# Minibinder design against a fungal cyclin-dependent kinases regulatory subunit

The target is a fungal cyclin-dependent kinases regulatory subunit.

Target sequence: MLSDGRESESSYNSGSGKMSEADQKKAKDISDHEEDIMYSARYSDDHHEYRHVNLPREIARWVPQGRLMTEQEWRGLGVKQSPGWYHYMLHGPEPHILLFKRDK

Starting binder sequence: DEDDDFSNDEVIKIERRHNGKTYTAFIHVMGESALLTIHSGDKHAARLFKSKEEALAAVDEIIEELD

Computed backbone of the complex, before any changes:
């Protein structure tokens, strides 16, 4: 039961922590589709390990264009992998393919 | 971490020497598609192809672009 919303604080508090529509859509896209994220095997040269991650389109739409993501950002898209991986290369034609590198 | 386990996906590793530098190419076959990545020092490139065969054919061309 709502408290009496006619009090001054209630009318003042119309934004009770609601996420924007865009924020809600992003959260739903990630929640609905994180199980569809595909993780490649690791592959390596003498100095680094590599892997790539294929995002479903519903998550990929939220990838920032034209810049690399921080660990917090790509974990926020639902990517689950061990520490040490960093997003190191942009593949513009296929933004749903995230390219990761880790030092050996 | 379960995410770090090897899969059974086909990955082809190719090493090339070009102008005294070593280039390492990986072709990861993903159903009908193939992802080619190439690395040499700080240089790198990635390209998606419609087949393993097209990716294999492109390795030397991309190395020349990186060089």
């Amino acid at each position: 039961m709502l408290s009496d919303g006619r009090e001054s604080e209630s009318s003042y508090n119309s934004g009770s922590g609601k996420m924007s529509e865009a924020d809600q859509k992003k959260a739903k896209d990630i929640s609905d589709h994180e199980e569809d994220i595909m993780y490649s095997a690791r592959y390596s040269d003498d100095h680094h390990e590599y892997r790539h991650v294929n995002l479903p389109r519903e998550i990929a739409r939220w990838v920032p264009q034209g810049r690399l993501m921080t660990e917090q950002e790509w974990r926020g898209l639902g990517v689950k992998q061990s520490p040490g991986w960093y997003h190191y290369m942009l593949h513009g034609p296929e933004p749903h393919i995230l390219l990761f590198k880790r030092d050996k | 971490d379960e995410d770090d386990d090897f899969s059974n996906d086909e990955v082809i590793k190719i090493e090339r020497r070009h102008n005294g530098k070593t280039y390492t190419a990986f072709i990861h076959v993903m159903g009908e598609s193939a992802l080619l990545t190439i690395h040499s020092g700080d240089k790198h490139a990635a390209r998606l192809f419609k087949s393993k065969e097209e990716a294999l054919a492109a390795v030397d061309e991309i190395i020349e672009e990186l060089d």

All structures and binding outcomes here come from computational prediction, not from measurement.

## The binder's strands and N-terminal loop

Step 1 changes Phe6Met and Ala46Ser in the starting design, the first parent. The variant and the parent are predicted to bind about equally, and the parent stays. Binder position 6, in the N-terminal loop, makes no steady contact with either side chain. On strand 4, Ala46 packs against the target's Met89 and His91 and hydrogen-bonds to His91 through its backbone. Serine keeps the Met89 packing and a hydrogen bond to His91, which suggests that a small polar residue also fits.

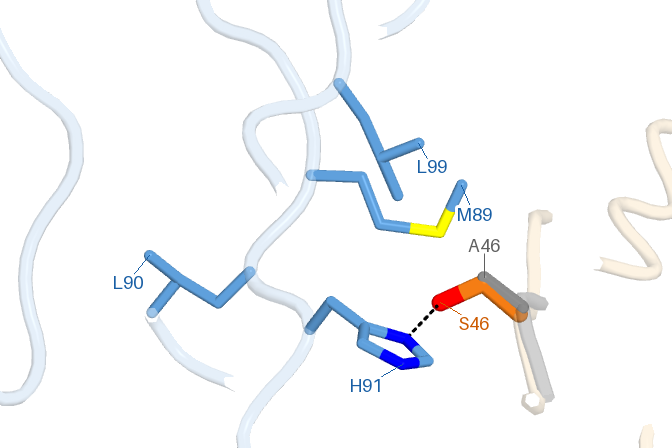
Ala46Ser near the target's Met89, Leu90, His91 and Leu99, with the old side chain gray, the new one orange and target residues blue. These views use one predicted model apiece and draw its polar contacts as dashes; only those that persist from model to model count as bonds in the text.

In step 2, the Asp3Glu and Lys13Ala variant is a worse predicted binder than the parent. The loop residue Asp3 lies against the target's Gln81 and makes a backbone hydrogen bond to Arg51, while Lys13 on strand 1 hydrogen-bonds to the backbone of target Ser44. Neither replacement holds a steady contact. Alanine has no side-chain donor and glutamate places its charge farther out, so either change could account for the drop.

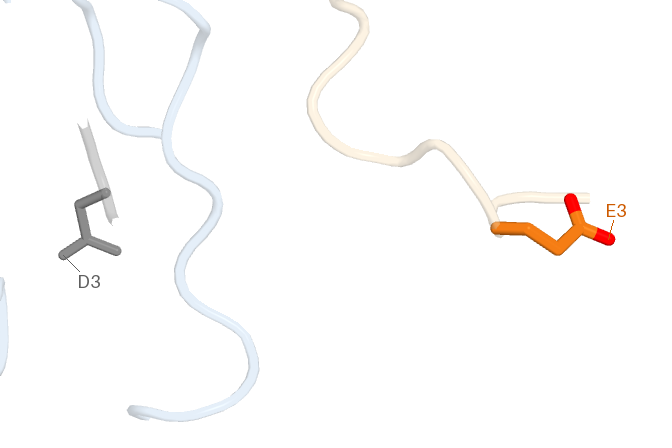
Asp3Glu, with the old binder laid onto the new pose and no target residue close enough to draw.

Step 3 makes Thr24Arg and Leu48Phe, which produce looser modelled binding than the parent's. Thr24 on strand 2 only grazes the target's Asp45, and Leu48 on strand 4 rests on its Glu94 and Ile97. Arginine might seem a good partner for Asp45, but the variant cannot be placed reliably on the target, so there are no new contacts to explain the result.

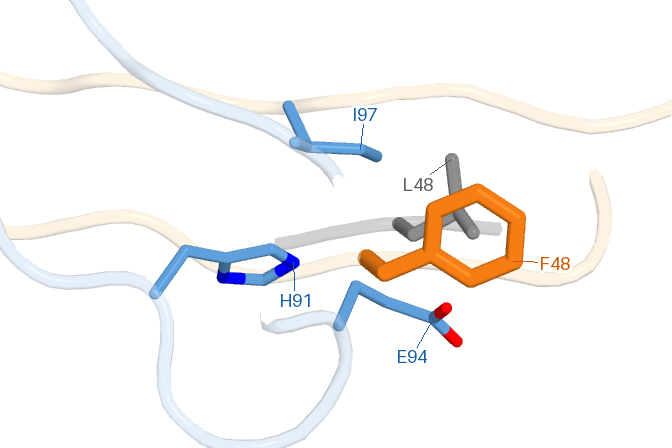
Leu48Phe with the target's His91, Glu94 and Ile97.

Introducing Ala46Leu and Leu48Ile in step 4 lowers the predicted affinity. Leu46 still packs against the target's Met89 and His91 and reaches Leu99 too, but the backbone hydrogen bond to His91 is gone. Ile48 touches the same residues as the leucine did. A bulkier residue at 46 may hold strand 4 away from the target, although the branching of Ile48 could also contribute.

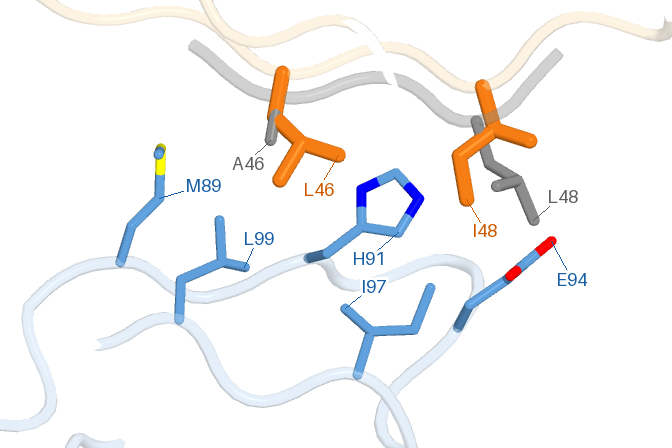
Ala46Leu and Leu48Ile beside the target's Met89, His91, Glu94, Ile97 and Leu99.

Step 5 brings Phe26Trp and His28Asn, both on strand 2, and the predicted binding outlook is positive. Phe26 packs against the target's Tyr43, Ser44 and Tyr50; the larger tryptophan keeps the tyrosines and trades Ser44 for Asp45. His28 lies on target Ser40 and His52, whereas Asn28 sits against Tyr43 and His52 and hydrogen-bonds to the backbone of Ala41. Binder Asp9 also settles onto target Ser40 and Ala41, bonding to the latter's backbone, while Lys13 loses its hydrogen bond. A better fit along this stretch of target backbone may explain the gain. The variant becomes the parent, carrying both changes forward.

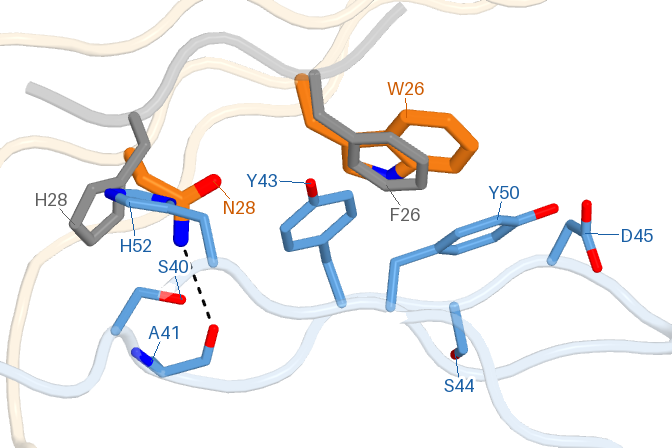
Phe26Trp and His28Asn with the target's Ser40, Ala41, Tyr43, Ser44, Asp45, Tyr50 and His52.

Step 6 combines Asp3Tyr, Asn28Gln and Leu48Thr. Against the new parent, this variant is predicted to bind far more weakly. In this parent, Asp3 packs against the target's Gln81 and Ser82, hydrogen-bonds to Ser82 and Trp85, and forms a salt bridge with Arg102. Tyrosine only leans on target Lys80. The longer Gln28 gives up the Ala41 bond and the Tyr43 contact, lying on Ser40 and His52 instead, and binder Asp9 comes away as well. Thr48 gains hydrogen bonds to target His91 and Glu94 but loses the nonpolar contact with Ile97. The drop cannot be assigned to any one change.

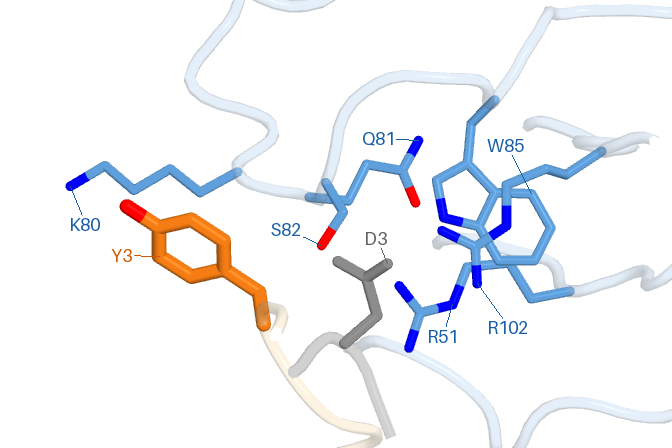
Asp3Tyr with the target's Arg51, Lys80, Gln81, Ser82, Trp85 and Arg102.

In step 7, the Leu35Met and His44Tyr variant is expected to be a worse binder than the parent. On strand 3, Met35 keeps leucine's contacts with the target's His52 and Ile97 and adds His91. On strand 4, His44 packs against target Met89; tyrosine does too, and also lies on Tyr88 and hydrogen-bonds to its backbone. Other contacts shift both ways: binder Trp26, Met30 and Thr37 gain packing, while Asp3, Val11 and Ala46 lose some. The contacts give no clear reason for the decline.

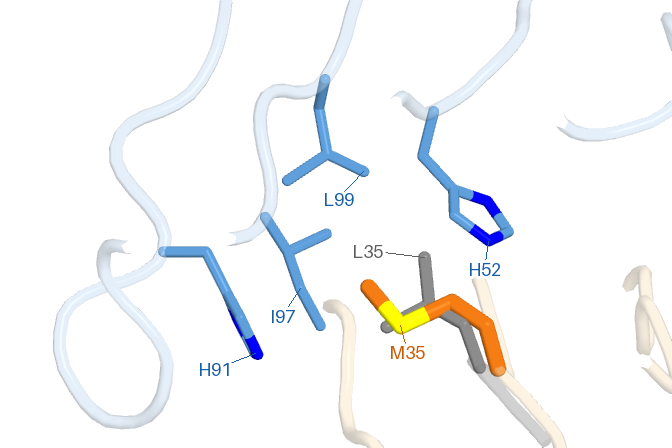
Leu35Met among the target's His52, His91, Ile97 and Leu99.

## The N-terminal loop and neighboring strand positions

Asp1Glu and Asp3Lys, in step 8, produce much looser predicted binding than the parent's. Position 1 just brushes the target's Ser82 either way. Lys3 gives up aspartate's hydrogen bonds and its salt bridge to Arg102, and lies against target Tyr39 and Lys80. Binder Val11 and Ala46 also lose packing, on target Tyr43 and His91 respectively. Bringing a positive charge up to Lys80 is plausibly part of the cost.

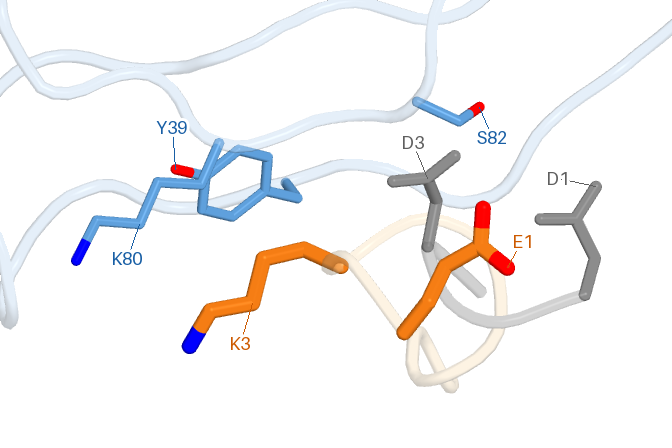
Asp1Glu and Asp3Lys near the target's Tyr39, Lys80 and Ser82, with the old binder laid onto the new pose.

Introducing Asp3Pro and Trp26His in step 9 raises the modelled affinity. Pro3 also abandons aspartate's polar contacts and packs against the target's Tyr39 and Lys80, so losing those bonds cannot by itself explain steps 6 and 8. Proline is compact and uncharged, and it may steady the loop. His26 keeps target Tyr43, leaves Asp45 and Tyr50, and packs on Ser44 with a hydrogen bond to its backbone. Binder Lys13 regains its own bond to that backbone and Thr24 meets target Asp45, while Asp9 and Met30 lose some packing. Either change could drive the gain, and both pass into the new parent.

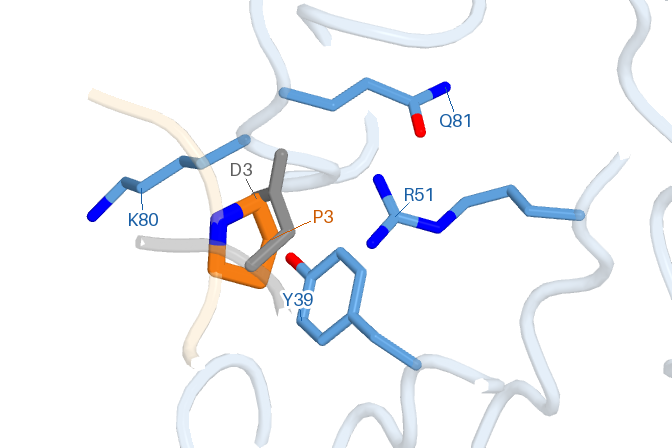
Asp3Pro near the target's Tyr39, Arg51, Lys80 and Gln81, with the old binder laid onto the new pose.

Step 10 tries Asp5Met and Leu35Ala, for which the predicted binding outlook is strongly negative. In the parent, the loop's Asp5 forms a salt bridge with target Arg42, and Leu35 covers target His52. The changes remove that negative charge and most of the leucine's nonpolar surface. No dependable binding mode emerges, so their separate effects are unknown.

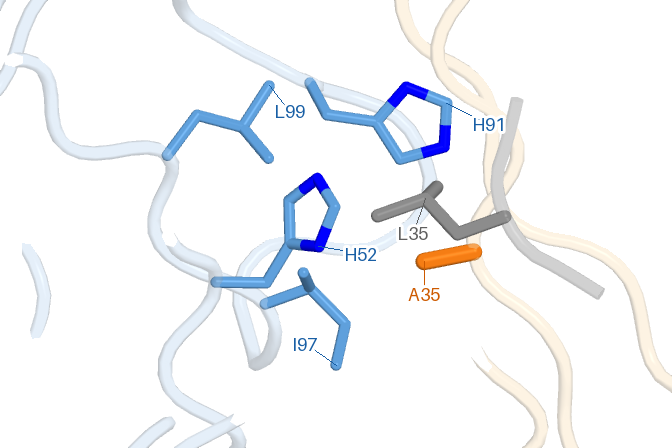
Leu35Ala with the target's His52, His91, Ile97 and Leu99.

Step 11 changes Glu2Met, Asp4Asn and Asp5Asn in the loop. Compared with the parent, the variant is predicted to bind tighter. Glu2 hydrogen-bonds to the backbone of target Ser82; Met2 instead packs against Tyr39 and Lys80, with a backbone hydrogen bond to Arg51. Asp4 has no steady partner, but Asn4 rests on target Ser40 and Ala41. Asn5 exchanges the Arg42 salt bridge for packing on target Met38 and hydrogen bonds to the backbone of Ile37 and Tyr39, including a backbone-to-backbone bond with Tyr39. Binder Phe6 now reaches target Met38 and Ser40, while Val11 leaves Tyr43.

An amide can donate hydrogen bonds where a carboxylate cannot, and the less acidic loop appears better able to lie along the target's backbone. The salt bridge at position 5 looks dispensable in this setting, which casts some suspicion on Leu35Ala in step 10. All three changes are carried into the new parent.

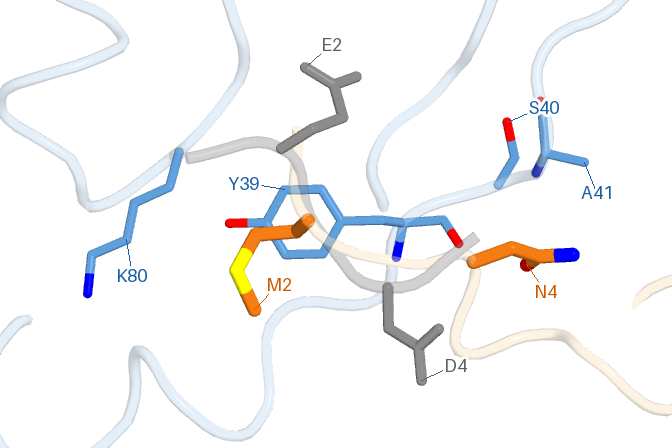
Glu2Met and Asp4Asn beside the target's Tyr39, Ser40, Ala41 and Lys80, with the old binder laid onto the new pose.

## The face of the binder's sheet

In step 12, the Lys13Arg and Arg47Lys variant is about as good a predicted binder as the parent, which stays. Arg13 preserves the hydrogen bond to the backbone of target Ser44 and adds a salt bridge with Asp46. Position 47, on strand 4, hardly meets target His91 in either form. The added bridge brings no evident benefit, perhaps because surface charges are already well satisfied by water.

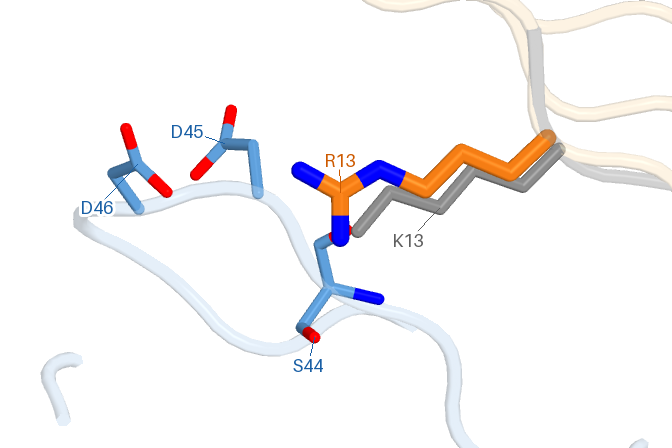
Lys13Arg beside the target's Ser44, Asp45 and Asp46.

Step 13 makes Lys13Phe, Met30Leu and Ala46Ile, which together produce far looser modelled binding than the parent's. Phenylalanine cannot supply lysine's hydrogen bond to target Ser44. Leucine replaces the flexible strand 2 methionine that lies on target His52, and isoleucine adds branched bulk where alanine meets Met89 and His91. The variant has no trustworthy placement, so crowding at 46 is only a possibility, though one consistent with step 4.

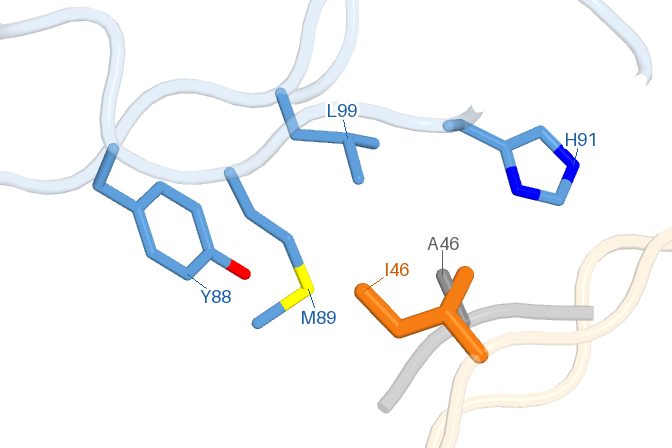
Ala46Ile with the target's Tyr88, Met89, His91 and Leu99.

Introducing Asn28Gly, Met30Leu and Leu48Phe in step 14 sharply lowers the expected affinity. With no side chain, Gly28 loses target Tyr43 and scarcely reaches His52. Leu30 leaves His52 for Ile97. Phe48 keeps leucine's contacts with target Glu94 and Ile97 and adds His91. Elsewhere, binder Val11 returns to target Tyr43 and Phe6 slips off Ser40. Uncovering His52 is a plausible cause, and glycine may also destabilize the strand.

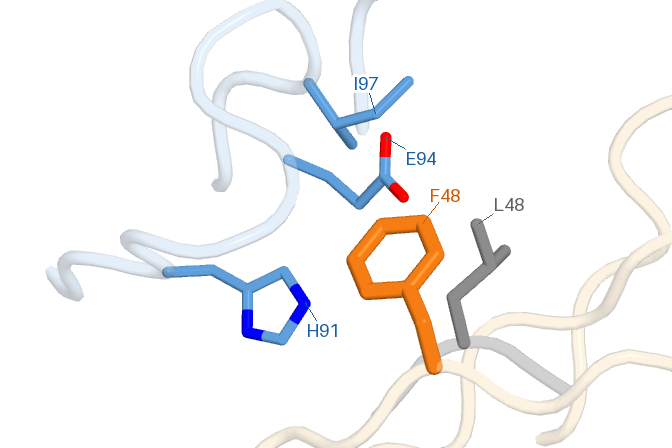
Leu48Phe against the target's His91, Glu94 and Ile97.

Step 15 places Leu35Val and His39Ile on strand 3, and the predicted binding outlook is very poor. The parent's His39 packs against the target's Tyr50 and Tyr88 and hydrogen-bonds to Tyr88. Isoleucine has neither a flat ring nor a polar group for that role, and valine has less reach than leucine toward target His52. These explanations are tentative, since the variant's position on the target is uncertain.

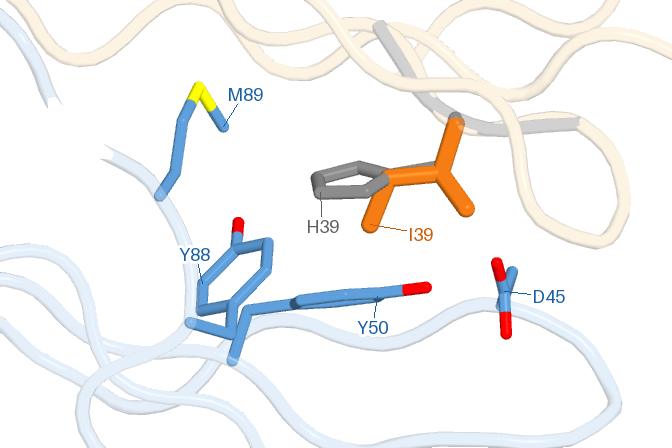
His39Ile near the target's Asp45, Tyr50, Tyr88 and Met89, with the variant laid onto the earlier design's pose.

Step 16 pairs Leu35Glu with Leu48Val. Set against the parent, this variant is predicted to bind much more weakly. Glutamate puts a charge where leucine packs on the target's His52, and valine shortens the side chain resting on Glu94 and Ile97. Both could erode nonpolar packing, but no convincing complex is predicted to confirm it.

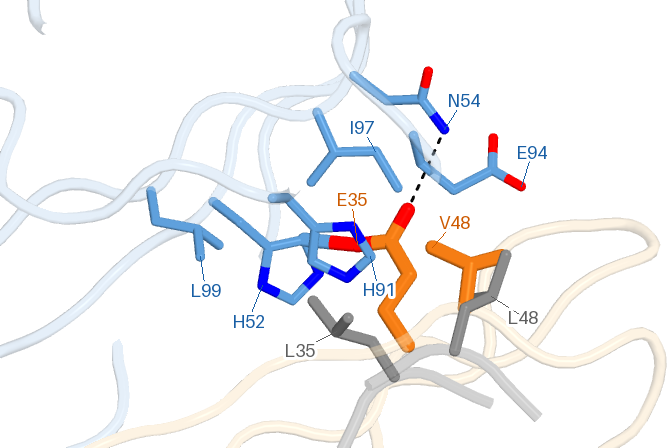
Leu35Glu and Leu48Val with the target's His52, Asn54, His91, Glu94, Ile97 and Leu99.

In step 17, the Thr37Ala and His39Tyr variant is a far worse predicted binder than the parent. Thr37 on strand 3 only skims the target's Tyr43 and Leu99. Tyrosine at 39 offers a ring and a polar group, but is longer than histidine and may not fit against target Tyr50 and Tyr88. Losing threonine could also weaken the strand. With no reliable placement, the cause stays open.

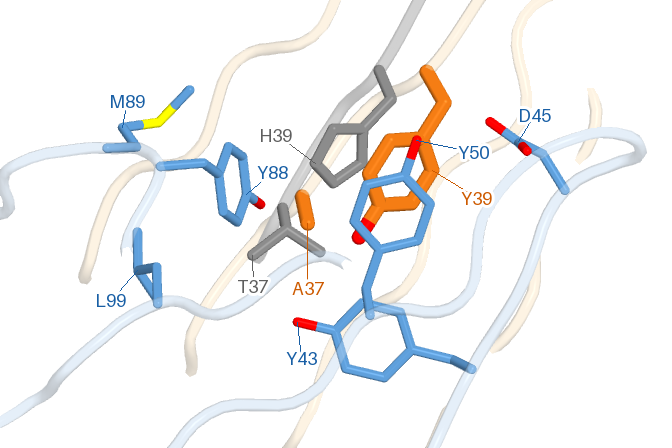
Thr37Ala and His39Tyr with the target's Tyr43, Asp45, Tyr50, Tyr88, Met89 and Leu99.

## The resulting design

The best design overall is the step 11 variant. It differs from the start by Glu2Met, Asp3Pro, Asp4Asn, Asp5Asn, Phe26His and His28Asn. It is predicted to bind far better than the start, and its interface is modelled with confidence.

Final binder sequence: DMPNNFSNDEVIKIERRHNGKTYTAHINVMGESALLTIHSGDKHAARLFKSKEEALAAVDEIIEELD

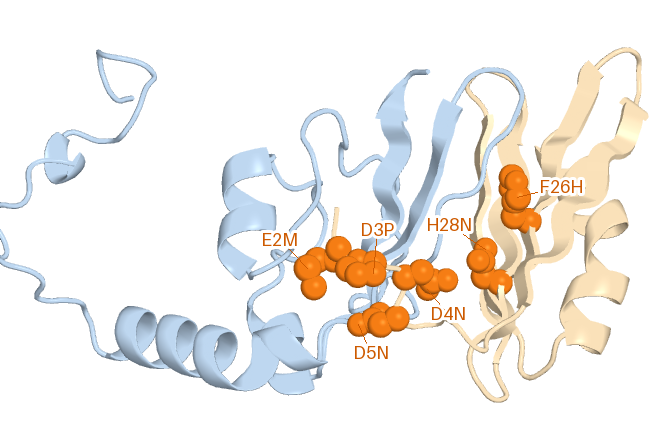
The whole final complex, with the target pale blue, the binder pale orange and the side chains that differ from the start as orange spheres.

## What the target wants from a binder

Every step combines changes, so preferences at single positions are inferences. The predictions favor a mostly neutral N-terminal loop lying along target Ile37 to Ala41. It has methionine at 2 against target Tyr39 and Lys80, proline at 3, small amides at 4 and 5, and Phe6 over target Met38, Tyr39, Ser40 and Asn54. Binder Asp1 supplies a negative charge for target Arg42 and Arg102.

On the sheet, they favor hydrogen bonds to the backbone of target Ser44, from lysine or arginine at 13 and histidine at 26. Target His52 is covered by the binder's Asn28, Met30 and Leu35. Binder His39 provides a compact polar ring against target Tyr50 and Tyr88, with His44 nearby on Tyr88 and Met89. Position 46 suits a small residue, alanine or serine, against target Met89 and His91, and Leu48 provides nonpolar packing on Glu94 and Ile97.

The predictions disfavor variants with a long side chain at 3, a nonpolar one at 13, glycine or glutamine at 28, leucine at 30, or bulk at 46. Every tested replacement of Leu35, His39 or Leu48 comes in a variant with weaker predicted binding, so these residues are best kept. Extra contacts or an added salt bridge do not in themselves improve the prediction.